# Substitutions in a minibinder against RelE

The target was the addiction module toxin RelE from Candidatus Synechococcus spongiarum.

Target sequence: MATGRRLEHSGEFERALQSFAKKDRRLREQVGKVLELRLQQGPGNDPKLQRVEGCPVFKTRIPAQGRGKRGGARVIYYCDHERLLPLFIYIKSKKENTNREDIGQIRNALQAAGLWPE

Starting binder: ESAKARIMRRLRRELKAMAREFKRYIVREAKKRGKKVDEDLIDDYLDEYIGAILDEFERLLSQ

Predicted structure:
């Protein structure tokens, strides 16, 4: 059970990641490393999203390219005992936090995956 | 600019100012005890709650 969590995929997330990765060549690698850690260890101290009806959805930091302390990327992901599903990615310097439309997109992704409470 | 937009802009500004002050307090208290504080993580926690508050007030003001 503890070793059975799967990394699942969303086409929408993958397309968004590809788009951001064009401007940050190491982004895909960094996202992979962080999500693998969360897959193995669970969410840890990652903040839980408050606007998704209690679903176990978390936000994790992806290191910024370069050496500054600028905001890097953030990945929003669902994580329970069975799976980790990346849902949304944004760049902190371009977007301070998810807005209502982003939360709606996240809810739709959860619904499409059968993970949203009805 | 509508009254709603003006109110929401003011609210966002005030919440962020309060969050910065609260974070500074947390950091000072942790340093007194010789503890490290991940400020970026605290920012992310505060952002989630600020976002939720802003969304609730925008909905209220749109009724």
């Amino acid at each position: 059970m503890a070793t059975g969590r799967r990394l699942e995929h969303s086409g929408e997330f993958e397309r968004a990641l590809q788009s951001f990765a064009k401007k940050d060549r190491r982004l895909r690698e960094q996202v992979g490393k962080v999500l693998e850690l969360r897959l193995q260890q669970g969410p840890g101290n990652d903040p839980k999203l408050q606007r998704v009806e209690g679903c176990p959805v978390f936000k994790t930091r992806i290191p910024a390219q370069g050496r500054g302390k600028r905001g890097g990327a953030r990945v929003i992901y669902y994580c329970d005992h069975e799976r980790l599903l990346p849902l949304f990615i944004y760049i902190k310097s371009k977007k301070e936090n998810t807005n209502r439309e982003d939360i709606g997109q996240i809810r739709n992704a959860l619904q499409a995956a059968g993970l949203w409470p009805e | 600019e509508s009254a709603k937009a003006r109110i929401m802009r003011r609210l966002r500004r005030e919440l962020k100012a309060m969050a910065r002050e609260f974070k500074r307090y947390i950091v000072r208290e942790a340093k007194k005890r010789g503890k490290k504080v991940d400020e970026d993580l605290i920012d992310d926690y505060l952002d989630e709650y600020i976002g939720a508050i802003l969304d609730e007030f925008e909905r209220l003001l749109s009724q």

All structures and binding outcomes here were predicted by computer rather than measured.

## K16->A + D40->E + E48->D

For predicted binding, this design was harmful, and the starting binder remained the running best. Binder K16 had formed a salt bridge with target E96, D40 with target R61 and R74, and E48 with target R51 and K59. Alanine removed a charge and aspartate shortened E48's reach, but no reliable complex emerged to show which mattered.

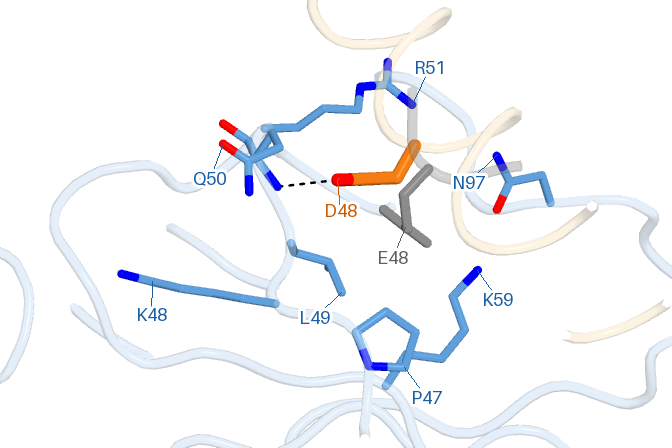
E48->D near target R51 and K59, with the old side chain gray, the new one orange and target residues blue. Throughout, dashed lines are the polar contacts of just the one model drawn; the text counts only contacts that most of the models share.

## D44->P + E48->D + E58->F

With these substitutions, binding was expected to weaken, and the binder's placement became uncertain. Binder D44 had paired with target R74 and K92, while E58 only grazed target R100. Proline removed D44's charge and may have disrupted the second helix, which held most of the interface.

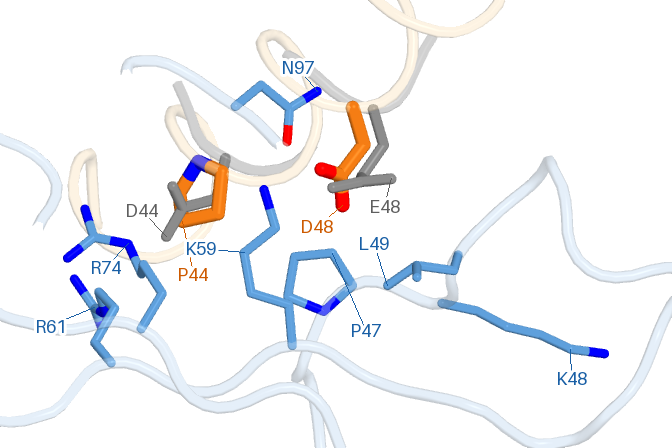
E48->D and D44->P overlaid on the earlier pose, near target K59 and R74.

## L41->N + D55->K + E58->V

The computed verdict was reduced binding, with no dependable pose. Binder L41 had rested against target P47, and D55 against target R51 and R100, forming a salt bridge with R51. Lysine put a positive charge beside those arginines, a plausible though unisolated cause.

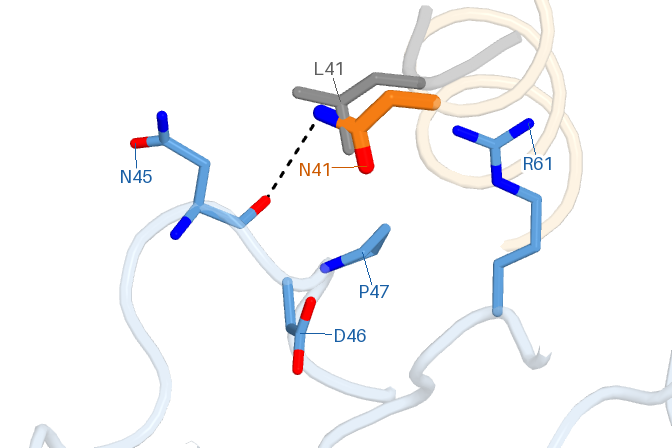
L41->N near target N45 and P47.

## D40->H + L41->E + E48->L

This variant gave a predicted affinity loss and no clear binding arrangement. It removed the binder acids facing target R61, R74, R51 and K59, while putting a charge where leucine had met target P47. Poorer charge matching was the likely explanation.

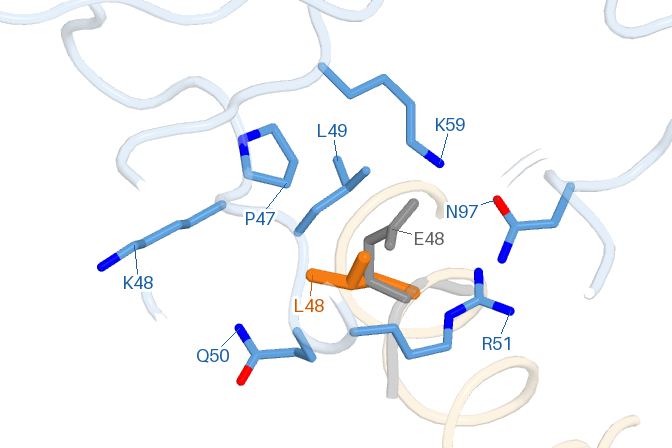
E48->L overlaid on the earlier pose, near target L49, R51 and K59.

## K16->R + D40->E + D44->Y

In the prediction, this combination hurt binding and left the pose unresolved. The first two substitutions preserved charge. Tyrosine, however, replaced the binder's acidic partner for target R74 and K92 with a bulky neutral ring, making it the main suspect.

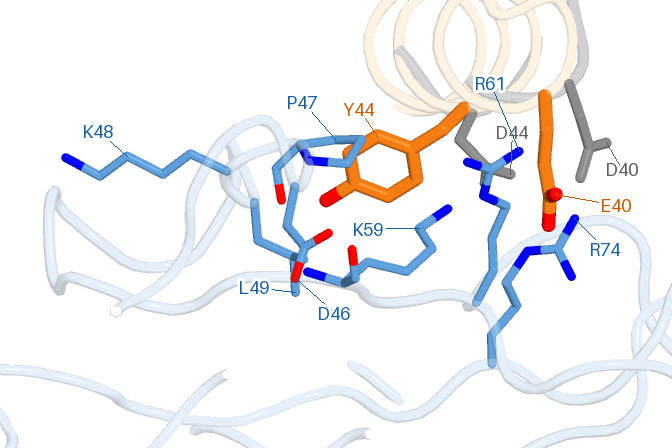
D44->Y and D40->E overlaid on the earlier pose, near target R61 and R74.

## Y45->H + G51->A + A52->D

Once these substitutions were introduced, predicted binding improved greatly, making this the running best. Binder H45 kept tyrosine's hydrogen bond to the target N45 backbone and its packing against target P47. Binder A51 and D52 settled against target R51 and Q50, respectively, where their predecessors had made only glancing contact. Alanine may also have steadied the helix, as it often does when replacing glycine.

Elsewhere, binder E48 gained a hydrogen bond to target N97. Binder L41 left target P47, Y49 left target Q50, and D55 lost its salt bridge to target R51. The gain could not be assigned to any one substitution.

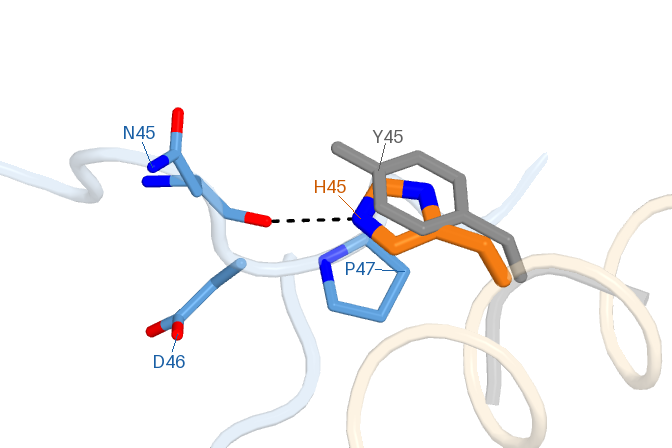
Y45->H beside target N45, D46 and P47.

## K36->P + D40->E + I50->V

The verdict was improved predicted binding, and this became the running best. Binder D40 had by then been pairing only with target R61. The longer glutamate kept that contact, reached target R74 and hydrogen-bonded to the target G71 backbone. Binder positions 36, in a loop, and 50 had no consistent target contact before or after, though they could have helped through the fold.

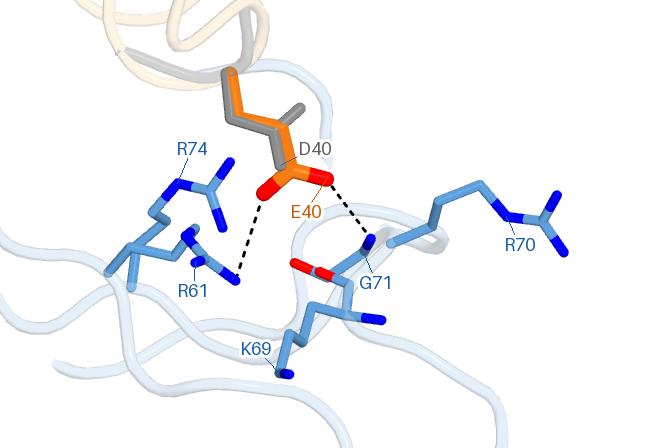
D40->E near target R61, G71 and R74.

## F22->M + L41->A + H45->Y

This design brought a large loss in predicted affinity. Binder L41 had leaned on target N45, while H45 had engaged target N45 and P47. Neither replacement held a contact, although binder E48 gained packing against target K59. Tyrosine had made H45's contacts in the starting binder, so its loss of them may have depended on the surrounding changes. Position 22, in the first helix, stayed out of the interface.

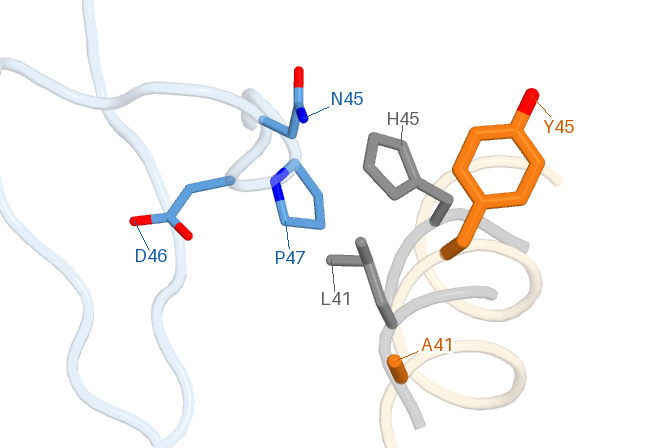
H45->Y and L41->A near target N45 and P47.

## E40->D + L41->M + E48->Y

For modelled binding, this combination was very harmful, yielding no trustworthy pose. Binder E48 had touched target L49, paired with R51 and K59, and hydrogen-bonded to N97. Tyrosine could not supply those salt bridges, which probably mattered more than the conservative swaps at 40 and 41.

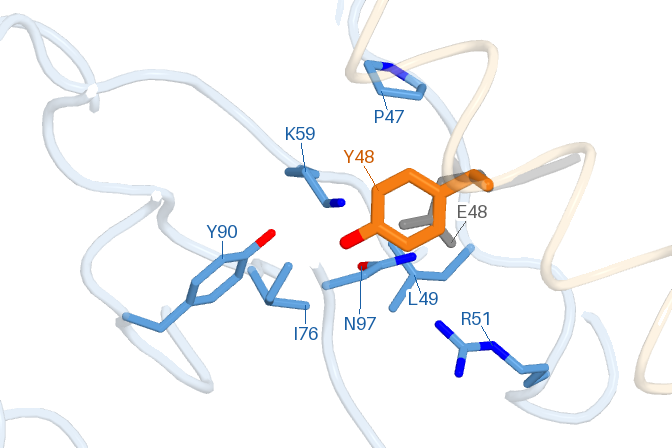
E48->Y overlaid on the earlier pose, near target R51, K59 and N97.

## L41->A + H45->K + E48->Q

With these changes, binding was expected to weaken sharply, and the pose was unreliable. Glutamine kept binder E48's size but lacked its charge for target R51 and K59. Meanwhile, lysine replaced the ring against target P47, and alanine trimmed the side chain touching target N45. Any of these could have contributed.

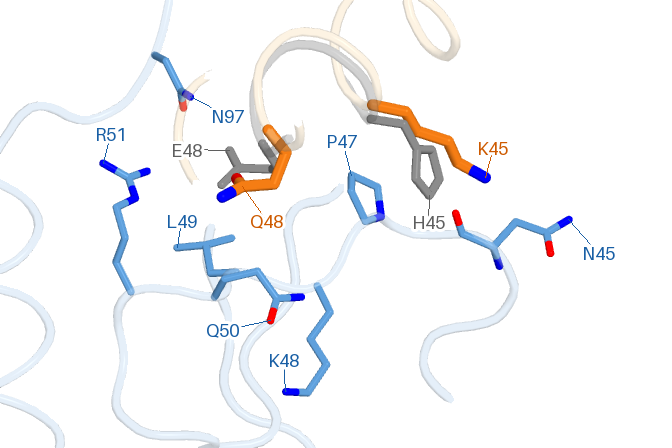
H45->K and E48->Q overlaid on the earlier pose, near target N45, P47 and R51.

## D44->V + D47->S + D52->L

The computed verdict was greatly reduced binding, without a credible complex. Binder D44 had paired with target R74, D47 had paired with target K92, and D52 had packed against target Q50. Stripping these acids likely cost attraction to a strongly positive surface.

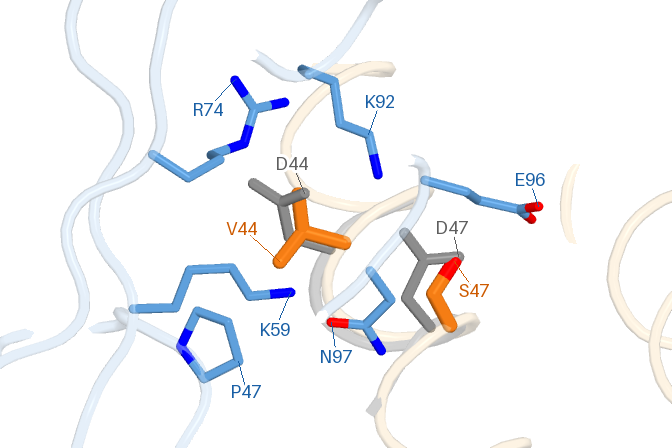
D44->V and D47->S overlaid on the earlier pose, near target R74 and K92.

## E40->D + D52->A + E56->A

This variant left predicted affinity about level and was not carried forward. Binder D40 kept target R61 but lost R74 and G71. Binder A52 still packed against target Q50, Y49 regained contact there, and position 56 remained uninvolved. Barring compensation, neither glutamate's extra reach at 40 nor the charge at 52 seemed essential.

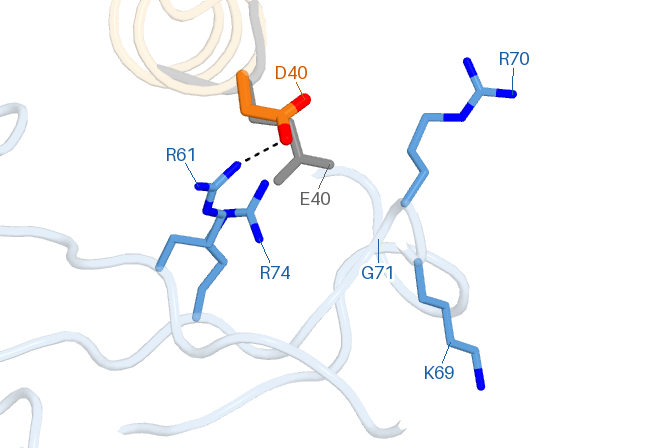
E40->D near target R61, G71 and R74.

## L41->E + H45->T + D52->S

These substitutions were very damaging to predicted binding, and no firm pose emerged. Binder L41 and H45 had gripped the target loop containing N45 and P47, and D52 had touched target Q50. Threonine offered less packing surface than histidine, and glutamate may have been repelled by nearby target D46.

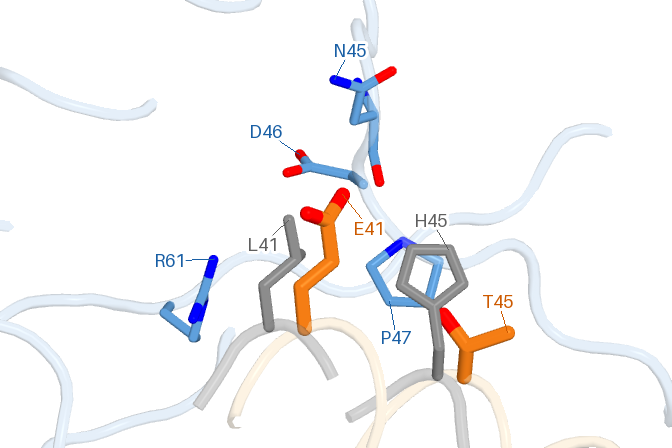
L41->E and H45->T near target N45, D46 and P47.

## D44->E + D47->R + D55->E

When these were introduced, modelled binding weakened severely and the placement became doubtful. Binder D47 had paired with target K92 despite lying near acidic target E96, so arginine turned an attraction into a likely repulsion. Lengthening binder D44 and D55, which packed against target R74 and R51 respectively, may also have crowded the interface.

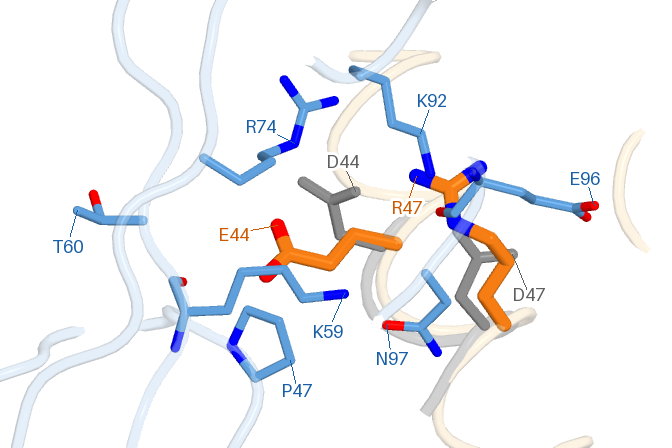
D44->E and D47->R overlaid on the earlier pose, near target R74, K92 and E96.

## H45->Q + E48->T + D55->Q

The verdict was much poorer predicted binding, with no convincing pose. The binder gave up its ring against target P47 and the acids beside target R51 and K59. Polar but neutral replacements apparently could not make up for that combination.

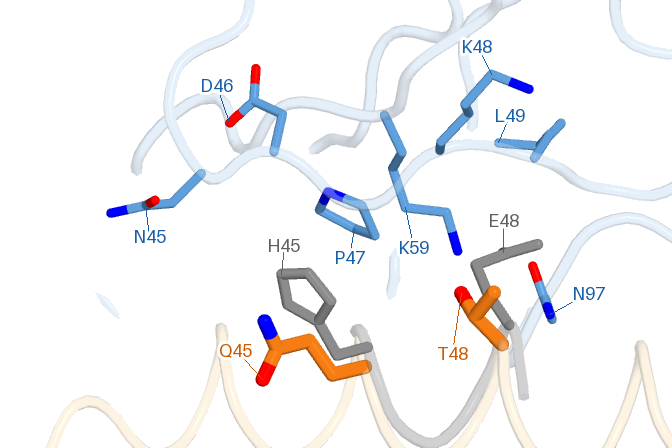
E48->T and H45->Q overlaid on the earlier pose, near target P47 and K59.

## E21->R + L41->N + Y49->R

This variant produced a predicted affinity gain and became the running best. Binder N41 exchanged leucine's packing on target N45 for a hydrogen bond to its backbone. Binder R49 hydrogen-bonded to the target K48 backbone, where tyrosine had held no lasting contact. Binder E48 added packing against target K59, and position 21 stayed uninvolved.

The new backbone bonds plausibly explained the gain. L41->N had also appeared in a losing design, but with different partners, including D55->K.

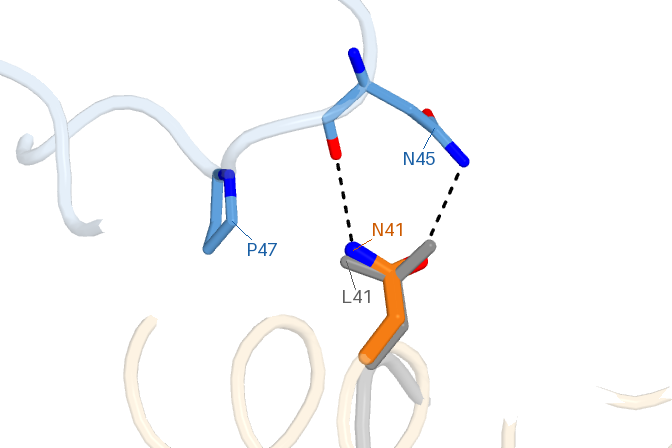
L41->N beside target N45 and P47.

## The final design

The best design overall carried E21->R + K36->P + D40->E + L41->N + Y45->H + Y49->R + I50->V + G51->A + A52->D. It was predicted to bind far better than the starting binder, with a confidently modelled interface.

Final sequence: ESAKARIMRRLRRELKAMARRFKRYIVREAKKRGKPVDEENIDDHLDERVADILDEFERLLSQ

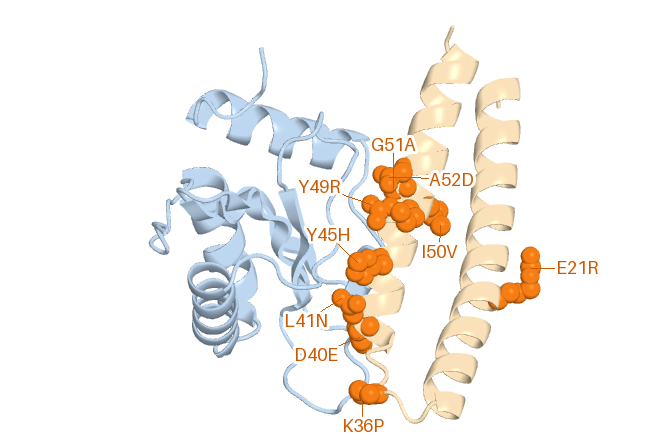
The final complex, with the target pale blue, the binder pale orange and side chains differing from the start as orange spheres.

## What this target wants

The predictions favored an acidic face on the binder's second helix: glutamate or aspartate at 40 for target R61, D44 for target R74, D47 for target K92, and E48 for target R51 and K59. Binder D55 against target R51, E58 paired with target R100, and K16 paired with target E96 completed the charged contacts.

Along the target's N45 to R51 loop, they favored histidine at binder 45, hydrogen-bond donors at 41 and 49, alanine at 51, and aspartate or alanine at 52.

They argued against neutralizing or reversing the interface acids, and against replacing H45. Every design that altered D44, D47, E48, D55 or H45 was predicted to bind worse, although substitutions always came in groups, so each position's importance remained an inference.